Designing a minibinder for a bacterial PPC domain

The surface that the binder covers is an exposed strand of a bacterial PPC domain-containing protein, together with the loop residues at its ends. It is rich in lysine and also offers a tyrosine, a serine, a glutamate and an arginine. The 66-residue binder lays its third strand alongside, pairing backbone to backbone, and rests its first helix against the same stretch. Nothing here has been tested at the bench: all structures and effects on binding are computed.

Target sequence: MKDFKKFKNFYILKISRGEKINETIANFCKKEAKKGGFFIGIGAVENATLAHYKVANKKYSEKKIRKPLELTNLTGNVCFSGKEIIVHSHATLADSNLKTIAGHLVEAKVSGACEIIFIPFNQKIEKVYDKITGLKLMKF

Starting binder: MDIALSADGAFRLRLDDDGDVWLVFSPPDDPEVEEKRQRMSAIAELLLRDGPESYTDEELRRLARQ

Each candidate carries one or two swaps in the binder and is compared with the best design so far.

1. What happens when R37V and E45F are made together in the first helix? Computed binding goes down, and the starting design stays. Originally R37 forms a salt bridge with the target's E62, while E45 lies against the target's K64 and pairs with its charge. The candidate cannot be placed reliably on the target. Neither valine nor phenylalanine can form a salt bridge, a likely cause, though the two swaps cannot be judged separately.

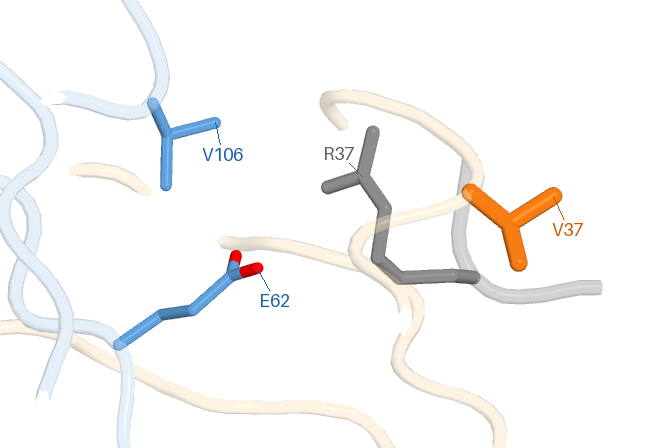
R37V near the target's E62 and V106, with the variant laid onto the earlier pose, the old side chain gray, the new one orange and target residues blue. These views use one predicted model apiece and draw its polar contacts as dashes; the description keeps to bonds found in a majority of the models.

2. How does F25Y, in the third strand, fare? Predicted affinity is higher, making this the best design so far. Tyrosine keeps the phenylalanine's backbone hydrogen bond to the target's Y60 and its packing against Y60 and E62. It also adds a hydrogen bond to E62, probably through its hydroxyl, which may explain the gain. Elsewhere, binder R49 meets target R66, and binder D16 loses its salt bridge to target K63.

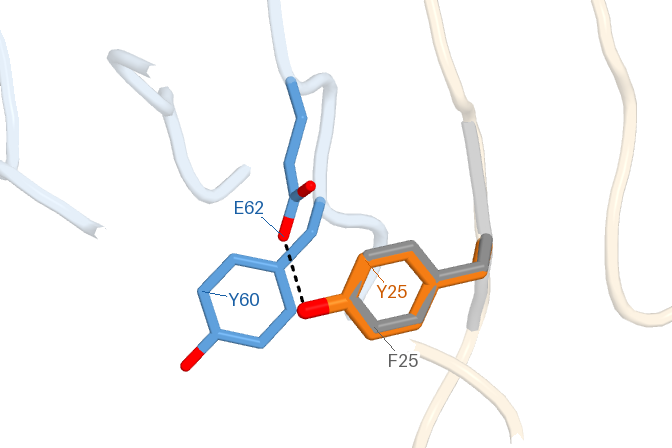
F25Y beside the target's Y60 and E62.

3. What does D20L do in the same strand? The calculation disfavors it, so it is dropped. D20 rests against the target's K63 and forms a salt bridge with it. With leucine, no dependable binding position emerges. Leucine could touch the lysine's carbon chain but cannot complement its positive tip, which seems to matter here.

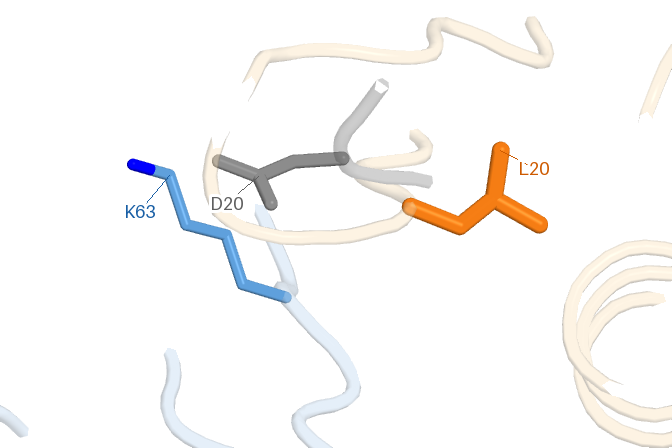
D20L beside the target's K63.

4. What about V21T in that strand, with S26V in the loop after it? Computed binding falls sharply, and neither swap is kept. V21 only grazes the target's E62, K63 and K64, and S26 only brushes its N57, K58 and K59. The candidate's placement is uncertain, and such light contacts do not explain so large a loss.

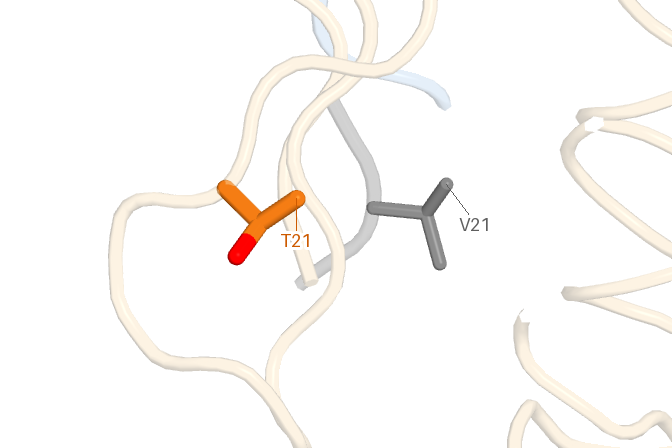
V21T, with the variant laid onto the earlier pose and no target residue near enough to draw.

5. How does the binder respond to L23E and S26A? Predicted affinity is much lower, and the pair is discarded. Mid-strand, L23 makes a backbone hydrogen bond to the target's E62 and leans against that residue, while S26 hardly reaches the target. The modelled complex becomes unreliable. A glutamate beside E62 might be repelled, but the effect of L23E is not isolated.

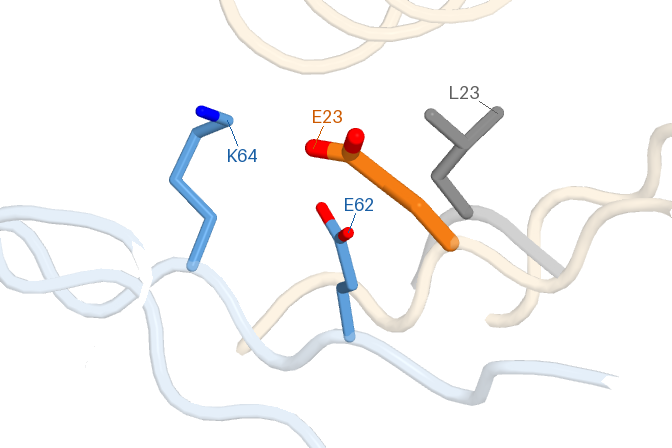
L23E near the target's E62 and K64.

6. What comes of D20I? Computed binding goes down, so aspartate stays. Isoleucine is branched closer to the backbone than leucine and is generally comfortable in strands, yet it too leaves the binder without a convincing position. Both remove the salt bridge to the target's K63, suggesting that charge matters more here than hydrophobic shape.

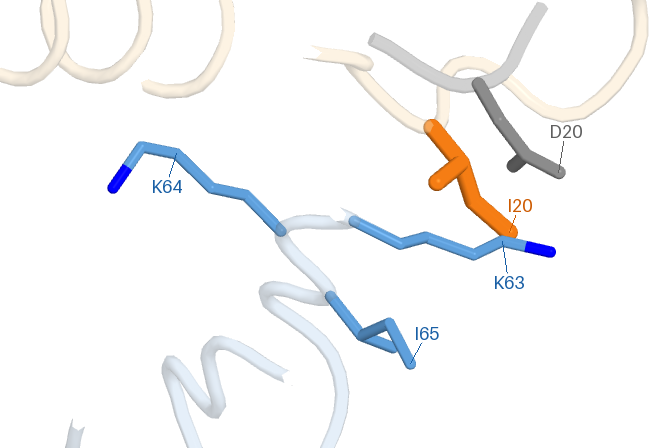
D20I near the target's K63, K64 and I65.

7. What is the effect of R37L in the helix? This candidate is disfavored by the calculation and set aside. R37 both touches the target's E62 and forms a salt bridge with it. With the shorter, neutral leucine, the binder's placement is doubtful. Since this is the only swap, it points to a need for arginine's reach and positive charge.

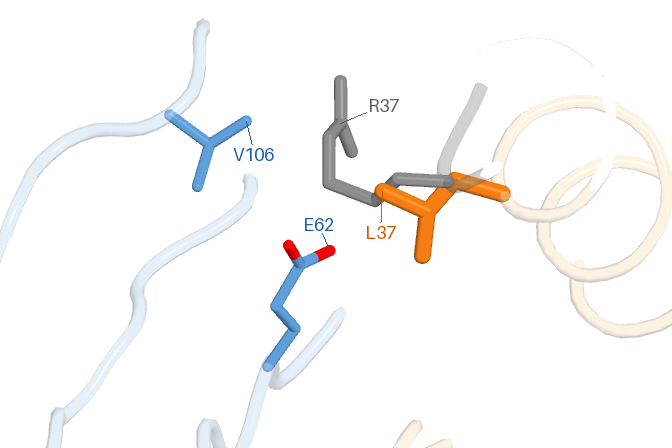
R37L near the target's E62 and V106.

8. Where does combining L23R in the strand with S41N in the helix lead? Predicted affinity drops steeply, and both swaps are abandoned. Beforehand, L23 touches the target's E62 and bonds to its backbone, and S41 hydrogen-bonds to the target's K64. Afterward, no trustworthy arrangement is found. Arginine might be repelled by K64, or asparagine might fit poorly in the serine's space.

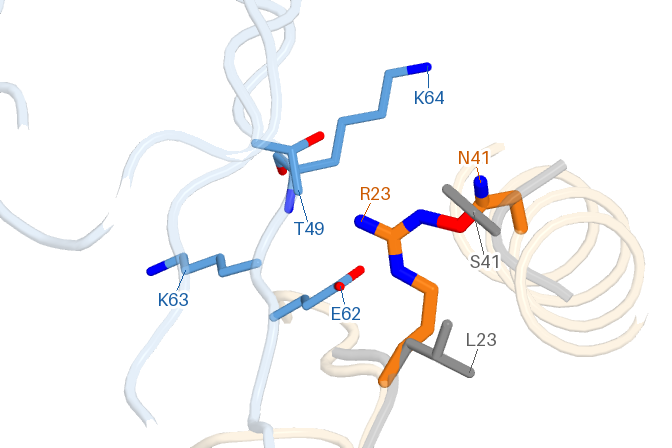
L23R and S41N near the target's T49, E62, K63 and K64.

9. Does W22H, in the third strand, change things? Computed binding is about level, and tryptophan is retained. W22 lies over the target's S61 and K63. Histidine instead hydrogen-bonds to S61 and touches E62 and K63. Binder S26 gains a hydrogen bond to target K59, while binder L48 and R49 lose their packing against target K64 and R66, respectively. The gains and losses may roughly cancel.

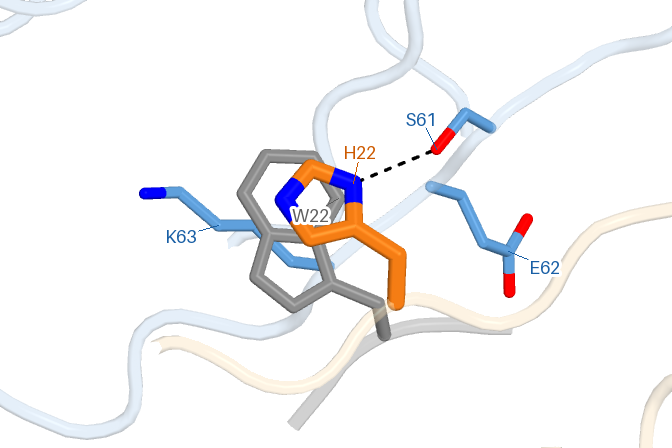
W22H beside the target's S61, E62 and K63.

10. What follows from V24Y in the strand and S26F in the loop? The calculation favors the pair, and both join the best design so far. V24 touches the target's K59 and S61, whereas Y24 touches S61. F26 settles against K59, which the serine scarcely reaches. An aromatic ring suits a lysine's long carbon chain, although neither swap can be credited alone. Binder D20 also gains contact with target I65, and binder R49 trades packing against target R66 for a hydrogen bond involving the backbone.

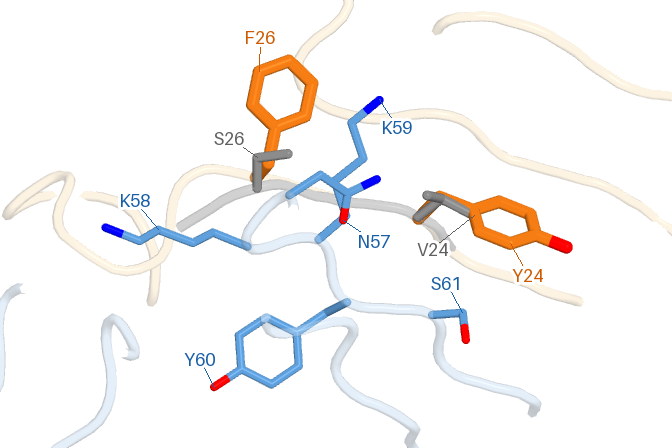
V24Y and S26F along the target's N57, K58, K59, Y60 and S61.

11. What if L23Y is combined with Y24V? Computed binding goes far down, so L23 and Y24 remain. L23 makes its backbone bond to the target's E62 and Y24 covers the target's S61, but the candidate has no credible docked position. Earlier designs accommodate valine at 24, so suspicion falls on the bulky tyrosine at 23, without proof.

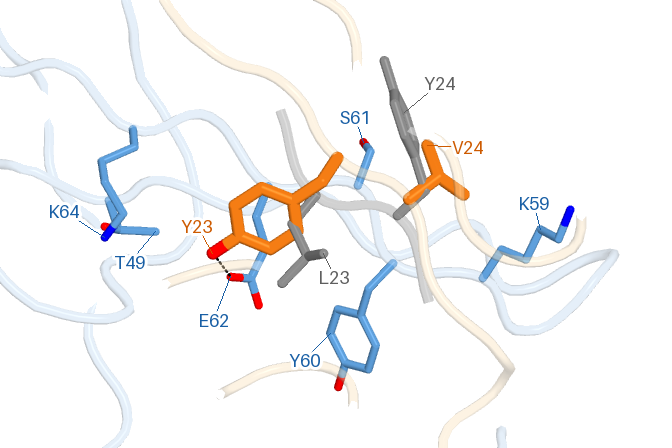
L23Y and Y24V near the target's T49, K59, Y60, S61, E62 and K64.

12. How does S41P play out in the helix? Predicted affinity is far lower, and serine is kept. S41 hydrogen-bonds to the target's K64, and with proline the binder cannot be positioned with any certainty. Proline has no hydroxyl and lacks the backbone NH that a helix relies on, so it may both remove the bond and distort the helix.

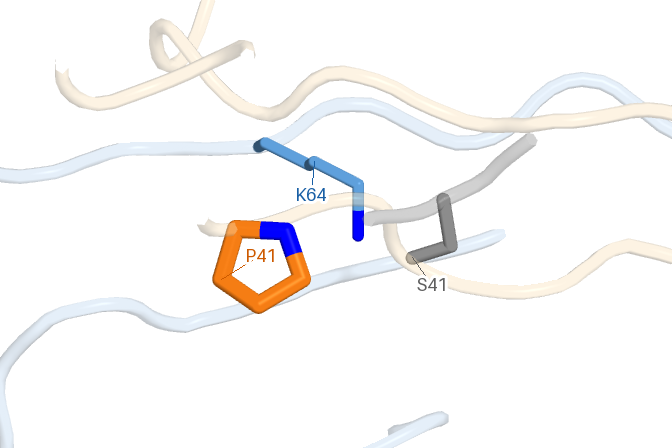
S41P near the target's K64, with the variant laid onto the earlier pose.

13. What do R37L and S41T do together? They are strongly disfavored by the calculation and go no further. The salt bridge from R37 to the target's E62 disappears, and leucine finds no lasting contact. Threonine, despite its hydroxyl, only skims the target's K64, to which serine hydrogen-bonds. Binder E45 also loses its packing and salt bridge with K64, and binder D29 leaves target Y129. The helix appears to lose its polar anchors, though threonine's share is unknown.

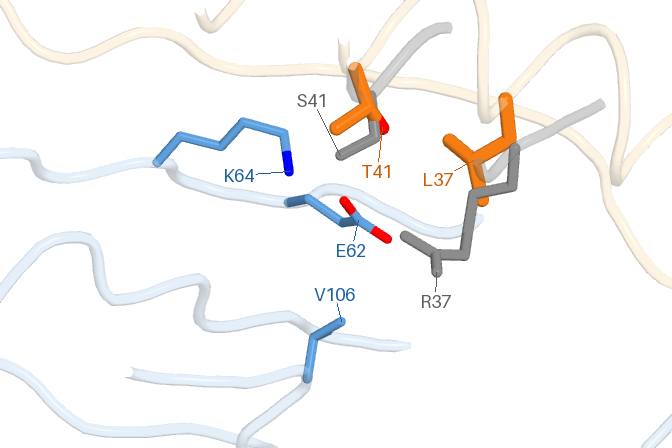
R37L and S41T near the target's E62, K64 and V106.

14. How do A7P, in a loop, and E45D, in the helix, compare? Computed binding goes up, and this becomes the best design so far. Position 7 has no consistent contact with the target before or after. D45, like E45, lies against the target's K64 and forms a salt bridge with it. The contacts therefore do not explain the gain. A stiffer loop or a shorter, less mobile acid could contribute.

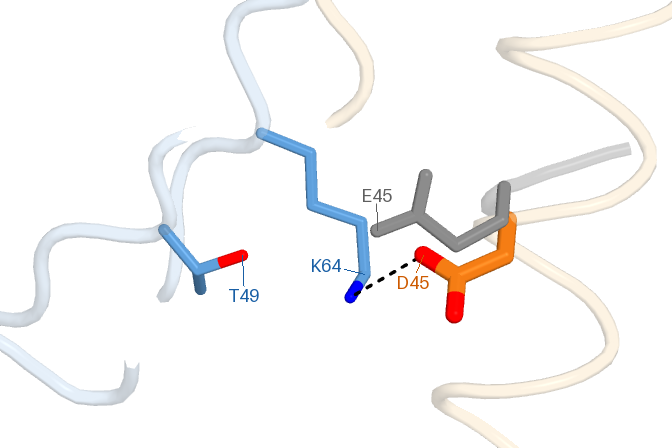
E45D near the target's T49 and K64.

15. What does the loop swap S54A bring? Predicted affinity is lower, so serine stays. Neither serine nor alanine engages the target consistently, and the contacts offer no explanation. The hydroxyl may help to shape the binder's own loop.

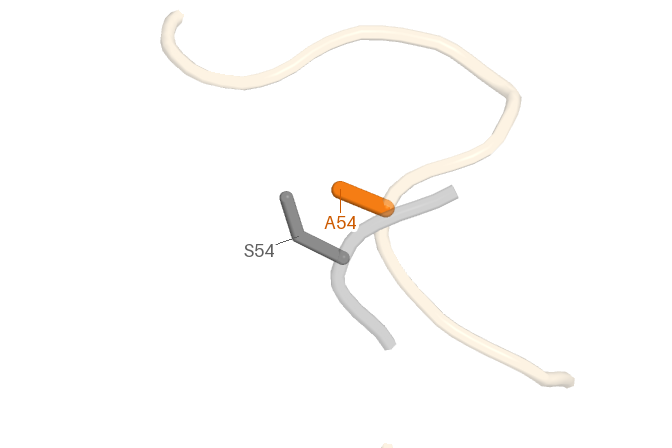
S54A, with no target residue near enough to draw.

16. What results from D16P in the second strand and P27A in the loop after the third? Computed binding falls a long way, and neither is carried forward. D16 just brushes the target's K63, and P16 has no regular contact. Position 27 only grazes the target's K58 either way. Binder P28 loses target Y53 and G134, L48 exchanges packing against target R66 for a backbone-involving hydrogen bond, and R37 gains packing against target E62. Adding a proline to a strand and removing one from a loop could each disturb the backbone.

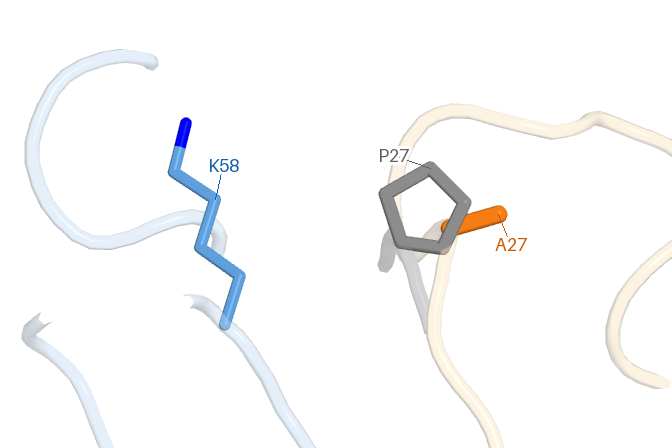
P27A near the target's K58.

17. How does W22A turn out? The calculation disfavors it heavily, and tryptophan remains. The large ring covers the target's S61 and K63, while alanine makes only glancing contact with E62 and K63. Binder D20 loses its salt bridge to K63, and binder P28 and D29 lose target G134 and Y129, respectively. Since histidine is tolerated, this position seems to need a ring-sized side chain, perhaps to steady K63.

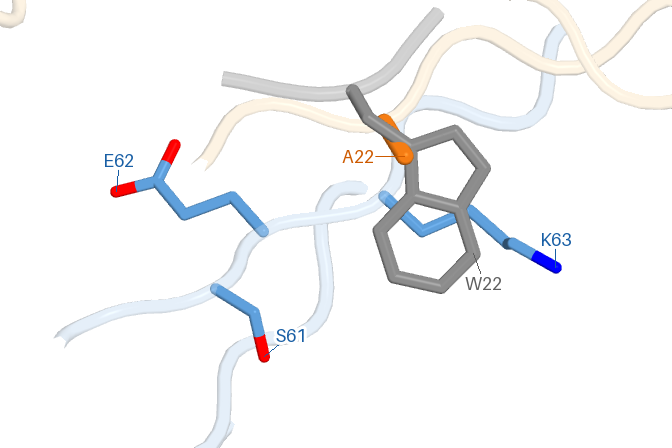
W22A beside the target's S61, E62 and K63.

18. What happens with P28D, in the loop after the third strand? Predicted affinity is higher, and the swap is kept. P28 touches the target's Y53, K58 and G134, but aspartate holds no stable contact, and binder D29 loses its packing against target Y129. In exchange, binder Y24 gains contact with target K59, and binder P27 with target Y60. A freer loop may let the strand seat better, and the added negative charge may suit the lysine-rich surface.

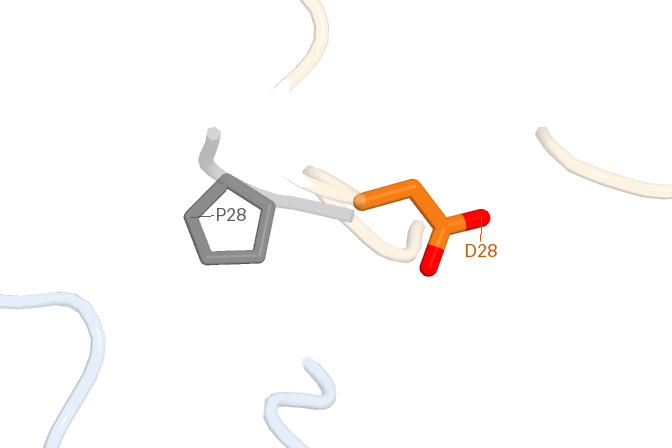
P28D, with the old binder laid onto the new pose and no target residue near enough to draw.

Candidate 18 is the best design overall, carrying A7P, V24Y, F25Y, S26F, P28D and E45D. Its predicted affinity is far higher than the starting design's, and its interface is modelled with confidence.

Final binder: MDIALSPDGAFRLRLDDDGDVWLYYFPDDDPEVEEKRQRMSAIADLLLRDGPESYTDEELRRLARQ

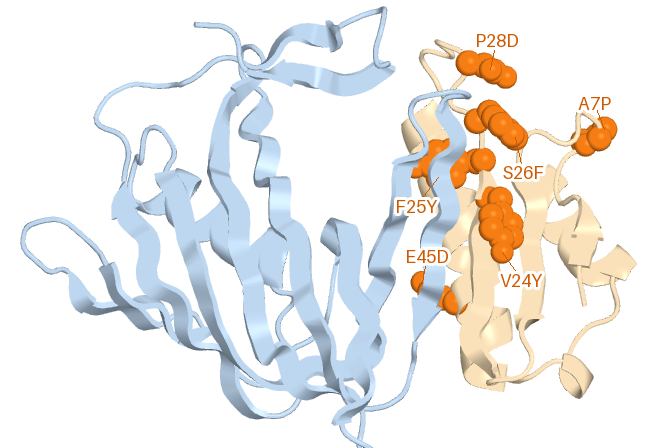
The whole final complex, with the target pale blue, the binder pale orange and side chains that differ from the start as orange spheres.

What does this target want from a binder? The predictions favor a paired strand, with backbone hydrogen bonds from binder V21, L23 and Y25 to target K64, E62 and Y60, respectively. Along it they favor rings: tryptophan or histidine at 22 by target K63, tyrosine at 25 to hydrogen-bond with target E62, and Y24 with F26, supported only as a pair, over target K59 and S61.

They also favor matched charges, with binder D20 facing target K63, R37 facing target E62, and an acid at 45 facing target K64. Binder S41, A44 and L48 surround that lysine, while L48 and R49 reach target R66. In the loop, binder P27 touches target Y60, D29 hydrogen-bonds to target Y129, and aspartate is preferred to proline at 28.

The calculations argue against hydrophobic replacements at 20 or 37, alanine at 22 or 54, and proline at 41. Charged or bulkier residues in place of L23 also look risky, although each is tried only alongside another swap.